Interviewer: The target is a phage tail assembly protein from the Rhizobium/Agrobacterium group, or possibly one domain of it. Its sequence is: MATVTVKKGATPSEEIVDDANRVVFETDKRGRRIGFRKMSMSMRRRLFKILSAEAGSKVQYVGLAAVAVCVTQINDDPISFPQTESEIDFLIDRLDDDGFEAVGAGMKKHFKIGETSGKVADEAKN

The starting design is a 63-residue minibinder: HLTKKEKLYAYTFAIFLYYLRELKEKADGEDQELVEKLAKMVKKSKNPVEKALFERVFIRGEV

A model of the two together, with the target as the first chain:
Amino acid sequence: MATVTVKKGATPSEEIVDDANRVVFETDKRGRRIGFRKMSMSMRRRLFKILSAEAGSKVQYVGLAAVAVCVTQINDDPISFPQTESEIDFLIDRLDDDGFEAVGAGMKKHFKIGETSGKVADEAKN
Amino acid sequence: HLTKKEKLYAYTFAIFLYYLRELKEKADGEDQELVEKLAKMVKKSKNPVEKALFERVFIRGEV
């Protein structure tokens, strides 16, 4: 079921896609093509239920999890939304630093999310 | 002075906070409990970067 499909051959085509359902791609340093999207409301609820059930979840983990669950594809392998913390952990390990760098840059570039994080972090460091 | 890896962690955490804030803004009753539980976890952080990001992204709504 297509929710948003732009059939027009406009260039750059990435700018004419509906942001709410748009899947975008970045290539990581290992040459993997990684597809990801903005987290929908239902995805947020599912992720946050998983995270809230883990009393010992570390703050660093929740950030990695939030980025990882947005990944829809690695090369030609479609990625389903993880159902458990173990499935999230597996995806985090599979992405590794190279995957996260590509998705993070892509989130800033395509969705304008996290634009100030580096500046805030620099200002807060003693 | 932040390493590349430290910046990556700050970035992923900011993305988490962005989505947590969006859930807070659109919350019905069930979602509010999730937001409160996770926000409480983050408030306990002693890391100054995490505290600054919580204030700027979750509280103030910066992107």

What kind of site does it face?

Designer: A mostly helical one. The target offers a hydrophobic surface that includes F48, V62, V67 and M107, with charged residues such as R44, R45 and D97 around it. The binder has three helices, and the first makes most of the contacts. All the structures and binding effects here are computed, and it would take experiments to confirm them.

Interviewer: The first round makes two substitutions in the binder's first helix, K4→D and F16→I. What happens?

Designer: Predicted affinity decreases sharply, so the starting design remains the current lead. Binder K4 forms a salt bridge with target E101, though it also lies near the like charge of K29. Binder F16 rests against target F48, L51, V62 and A66. The variant cannot be placed reliably, so its contacts are unknown. Reversing the charge, removing the aromatic ring, or both could be responsible.

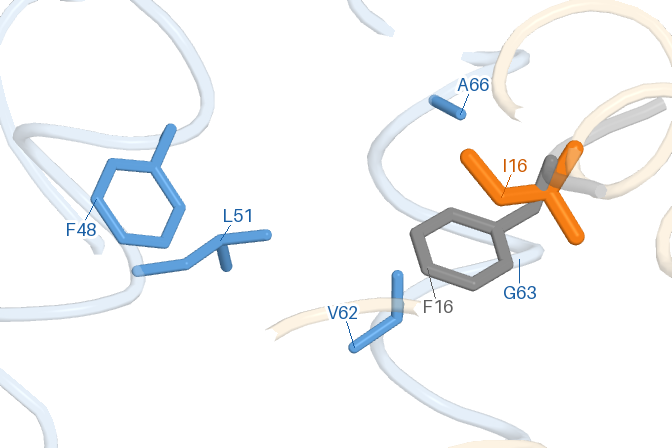
Binder F16→I beside target F48, L51, V62, G63 and A66, with the old side chain gray, the new one orange and the target's residues blue. Dashes in these pictures mark polar contacts in a single prediction; the text goes by what most predictions agree on, which may be fewer bonds.

Interviewer: What about D28→P, in the loop after that helix?

Designer: The modelled interface is essentially unchanged. The aspartate only grazes target R45, and proline makes no lasting contact, so there seems little to lose here. A substitution that merely ties is not carried forward.

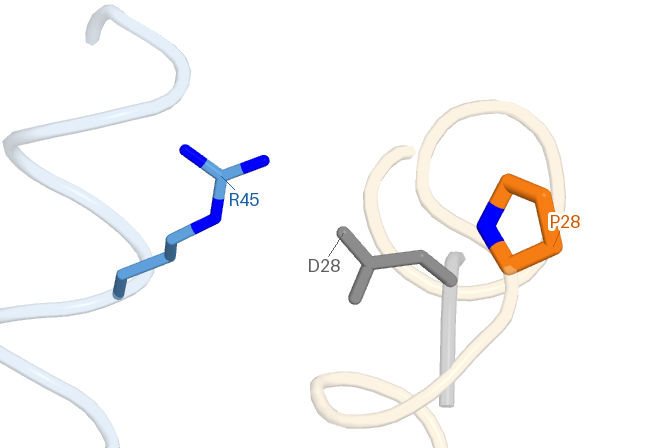
Binder D28→P, shown with target R45.

Interviewer: And D31→T, in the second helix?

Designer: Predicted affinity holds steady. The salt bridge to target R45 becomes a hydrogen bond, while binder L23 gains contact with target M41 and R44. A neutral polar group appears to be an adequate partner for this arginine.

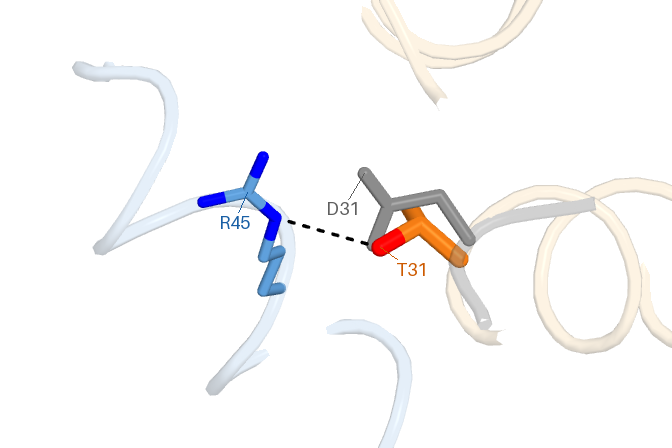
Binder D31→T next to target R45.

Interviewer: How does P48→K fare in the third helix?

Designer: It leaves predicted affinity about where it was. Proline brushes target A124, and lysine brushes both A124 and N126. The position is probably too peripheral for the added charge to count.

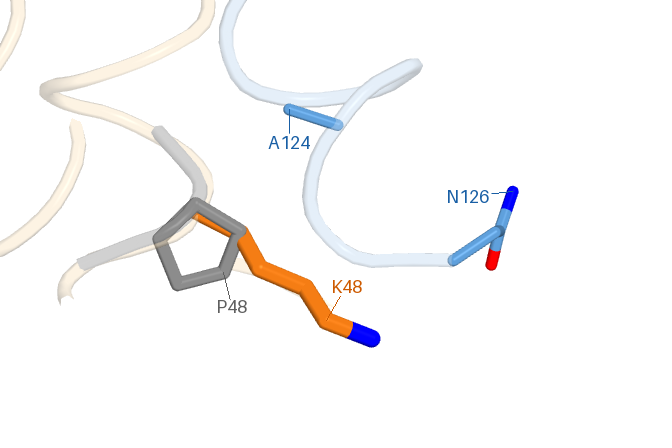
Binder P48→K with target A124 and N126.

Interviewer: Back in the second helix, what does K37→R do?

Designer: The modelled interface neither improves nor deteriorates. Lysine lies against target S52 and hydrogen-bonds to its backbone, and arginine also touches and hydrogen-bonds to that serine. The two long, positive side chains seem to do the same job.

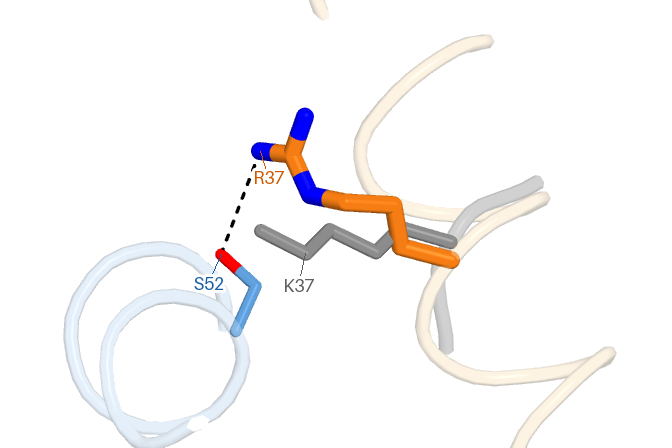
Binder K37→R beside target S52.

Interviewer: The next round pairs R60→K with V63→N at the binder's C-terminal end. What is the result?

Designer: There is no real shift in predicted affinity. Neither side chain at binder position 60 holds on to the target. Binder V63 hydrogen-bonds to target T116 through its backbone, and asparagine keeps that arrangement while adding a backbone bond to E115. Main-chain pairing may explain why the side chain matters little.

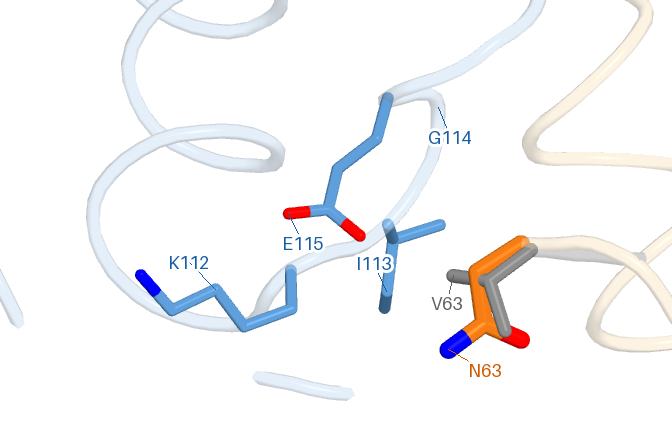
Binder V63→N alongside target K112, I113, G114 and E115.

Interviewer: What comes of D31→Y with L38→H, both in the second helix?

Designer: The modelled interface deteriorates, and the pair is dropped. Tyrosine still leans on target R45 but cannot form the salt bridge. Binder L38 nestles against target F48, L51 and S52, whereas histidine finds no stable contact, and binder L34 and K37 lose packing too. Since threonine at position 31 gives up the salt bridge harmlessly, I suspect the loss of leucine from a hydrophobic patch, but this round cannot separate the two substitutions.

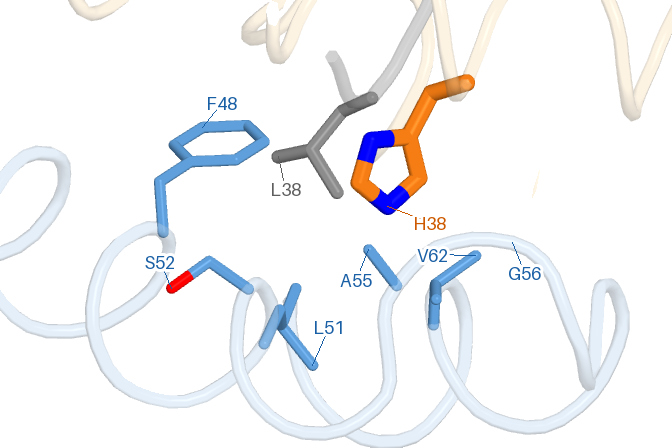
Binder L38→H with nearby target residues, including F48, L51 and S52.

Interviewer: And L34→D, in the same helix?

Designer: Predicted affinity stays level. Leucine contacts target F48 and K49. Aspartate instead forms a salt bridge with K49 and a hydrogen bond with S52, while binder Y19 picks up contact with F48. The new interactions plausibly offset the lost hydrophobic packing.

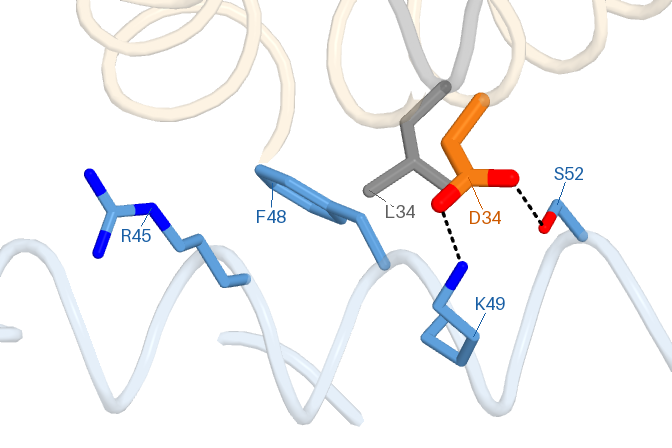
Binder L34→D among target R45, F48, K49 and S52.

Interviewer: What does Y18→F do in the first helix?

Designer: It makes no appreciable difference to the modelled interface. Either ring sits against target I113, which suggests that the hydroxyl is dispensable. The starting design is still the current lead.

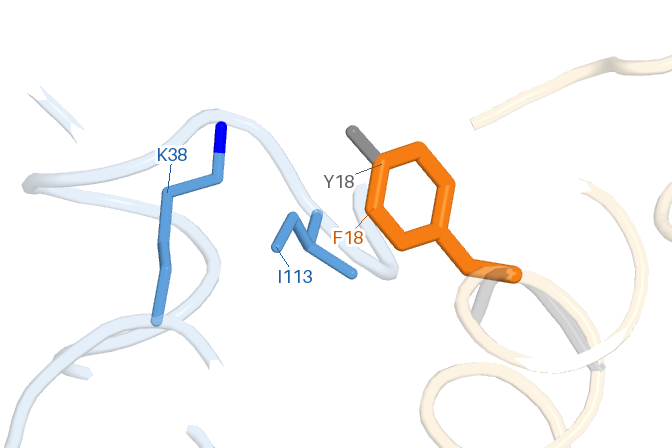
Binder Y18→F with target K38 and I113.

Interviewer: How about P48→M together with L53→Y, in the third helix?

Designer: Predicted affinity decreases, so neither is kept. Methionine loses proline's faint touch on target A124. Tyrosine retains leucine's contacts with target S117 and V120, adds T116 and hydrogen-bonds to the S117 backbone. Elsewhere, binder R56 and E62 gain contact with target T116, while binder L2 and Y19 lose some packing. These mixed changes do not clearly explain the decline, and either substitution could contribute.

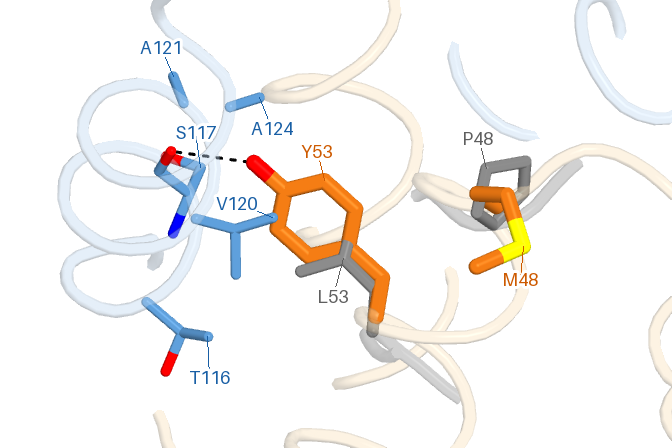
Binder L53→Y and P48→M with target T116, S117, V120, A121 and A124.

Interviewer: What happens with F13→L, in the first helix?

Designer: Predicted affinity increases greatly, and this variant becomes the current lead. Phenylalanine contacts target V59 and V62. Leucine keeps only V59, and binder K5 gains packing against target D97. The contacts alone do not account for so large an effect. One possibility is that the rigid ring is too bulky here, and a smaller hydrophobic side chain lets the helix settle more comfortably.

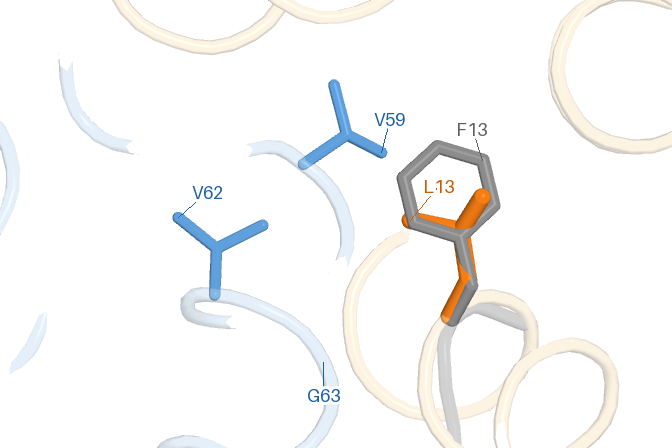
Binder F13→L facing target V59, V62 and G63.

Interviewer: On that background, what do K37→Y and P48→T do?

Designer: Together they leave predicted affinity much the same. Tyrosine lies against target S52 as lysine does, and threonine loses the glancing contact with target A124. The binder's third helix gains packing on target T116 and V120, while its N-terminal end lets go of target D122 and K125. Both substituted positions look tolerant.

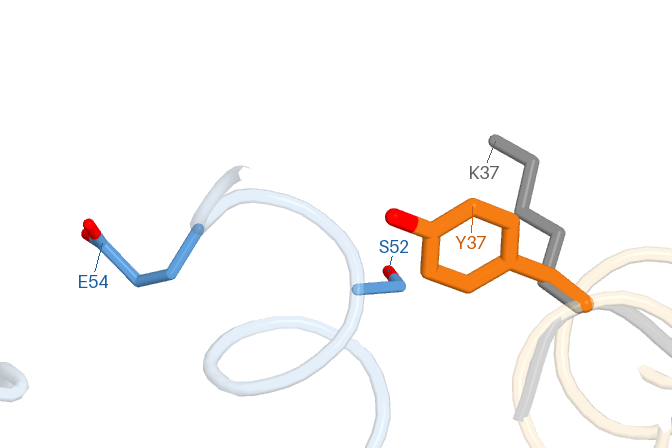
Binder K37→Y near target S52 and E54.

Interviewer: And E50→D, in the third helix?

Designer: The modelled interface is about as good as before, so the current lead stands. Glutamate rests on target V59, which the shorter aspartate scarcely reaches. The surrounding contacts shift as in the previous round. Close packing from this position appears to be optional.

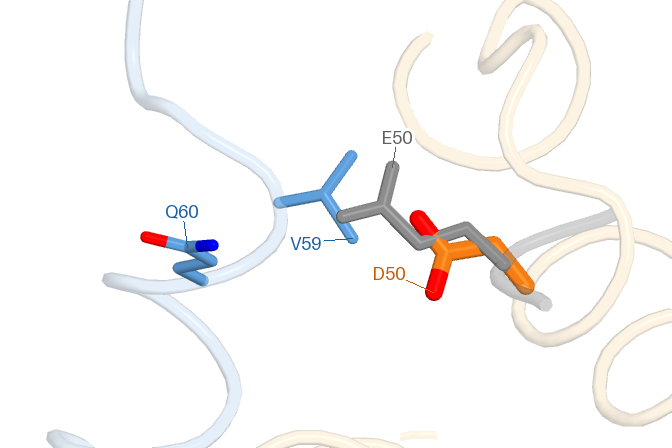
Binder E50→D with target V59 and Q60.

Interviewer: This round combines A27→G, in the loop after the first helix, with L34→A. How does it go?

Designer: The modelled interface improves, and both substitutions join F13→L in the current lead. Binder A27 has no persistent target contact, and glycine just grazes target R45. At position 34, alanine keeps contact with target F48 and gives up K49. Binder Y19 now reaches F48 as well, and binder Y11 gains target M107 and G114, although the contacts with target D122 and K125 go. A more flexible loop or a smaller side chain might let the first helix sit closer, but neither substitution is tested alone.

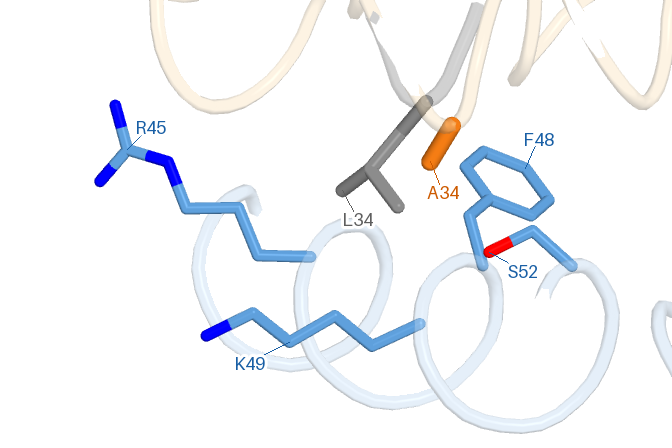
Binder L34→A among target R45, F48, K49 and S52.

Interviewer: What about K4→L with I15→V, both in the first helix?

Designer: Predicted affinity hardly moves, and the pair is left behind. Leucine removes the positive charge near target K29 but makes no regular contact itself. Valine touches the same target residues as isoleucine: V67, M107 and I113. That patch seems to accept either branched hydrophobic side chain, though opposing effects of the two substitutions could be cancelling.

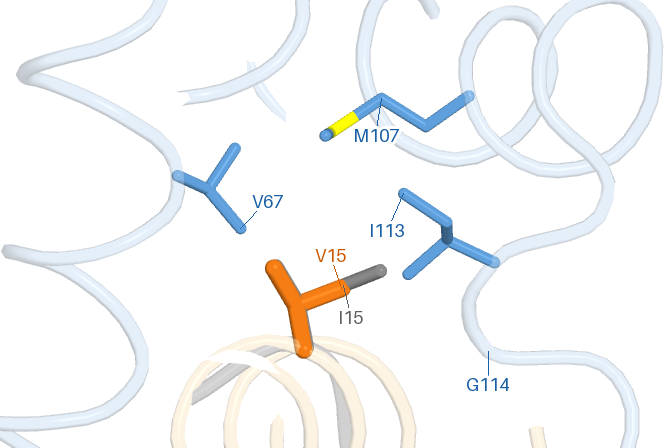
Binder I15→V with target V67, M107, I113 and G114.

Interviewer: And Y11→L, in the same helix?

Designer: With this substitution predicted affinity increases, and it enters the current lead. Tyrosine hydrogen-bonds to the backbone of target G104, K108 and I113. Leucine gives up those bonds and the contact with target M107, but still fits against G104, K108, G114 and S117. Binder L8 gains contact with target E101, while binder F16 loses target L51. My inference is that a compact nonpolar side chain suits this glycine-lined surface. Hydrogen bonds need not be a net benefit, because their partners must first shed water.

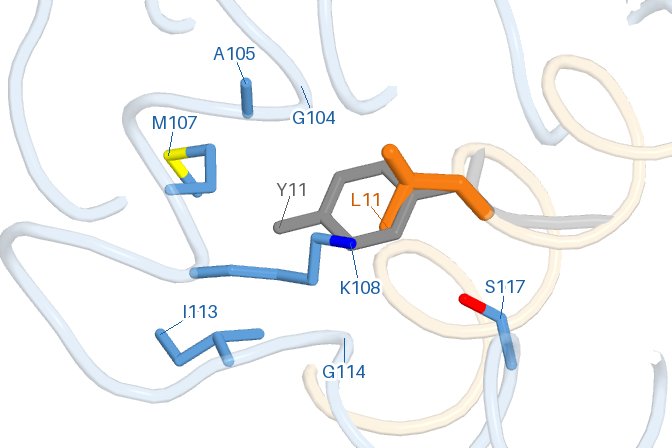
Binder Y11→L with surrounding target residues, including G104, M107, K108, G114 and S117.

Interviewer: What follows from L11→Q combined with F16→L?

Designer: The modelled interface deteriorates, so the current lead is retained. Glutamine touches target G104 and hydrogen-bonds to its backbone, but loses leucine's packing on K108, G114 and S117. At binder position 16, leucine keeps the ring's contacts with target F48, V62 and A66 and adds G63. The cost could come from a polar amide at 11, less complete filling at 16, or both.

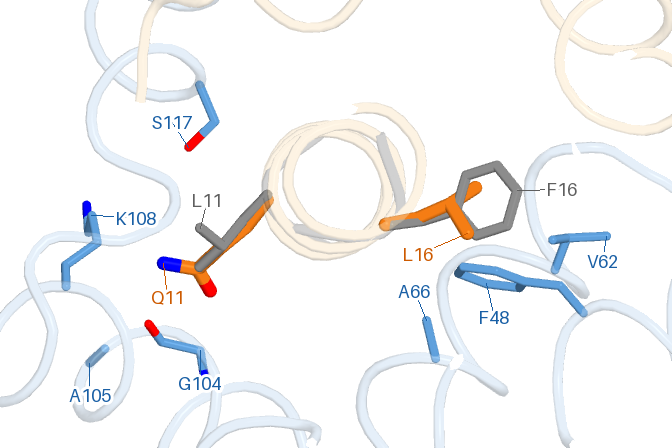
Binder L11→Q and F16→L with target residues including F48, V62, A66, G104 and K108.

Interviewer: Which design comes out best overall?

Designer: The one carrying Y11→L, F13→L, A27→G and L34→A. Its predicted affinity is far above that of the start, and its interface is modelled with confidence. Its sequence is: HLTKKEKLYALTLAIFLYYLRELKEKGDGEDQEAVEKLAKMVKKSKNPVEKALFERVFIRGEV

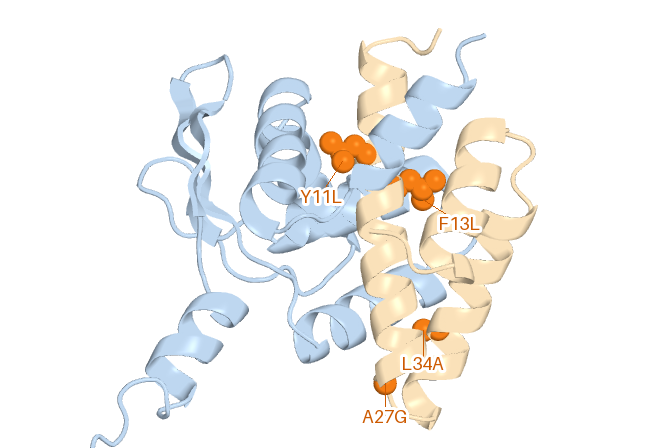
The whole final complex, with the target pale blue, the binder pale orange and the side chains that differ from the start as orange spheres.

Interviewer: So what does this target want from a binder?

Designer: The predictions favor a first helix with a largely hydrophobic face and carefully sized side chains. Leucine is preferred to the original aromatic residue at binder position 13, against target V59, and at 11, against target G104 and G114. Position 15 suits a branched hydrophobic residue facing target V67, M107 and I113. Binder F16, Y19, L20, L23 and L38 gather around target F48, where alanine at 34 is favored in combination with glycine at 27.

Around that core, binder K5, E22 and R56 form modelled salt bridges with target D97, R44 and E123, respectively, though no round tests them. The binder's tail pairs with the target through its backbone, and positions 18, 28, 37 and 50 tolerate the alternatives tried.

The predictions argue against restoring the rings at 11 and 13. They also suggest caution about shrinking F16, putting polar residues at 11 or 38, reversing the charge at 4 or enlarging L53, although each of those warnings comes from paired substitutions. Overall, they favor a well-fitting hydrophobic core over simply adding contacts.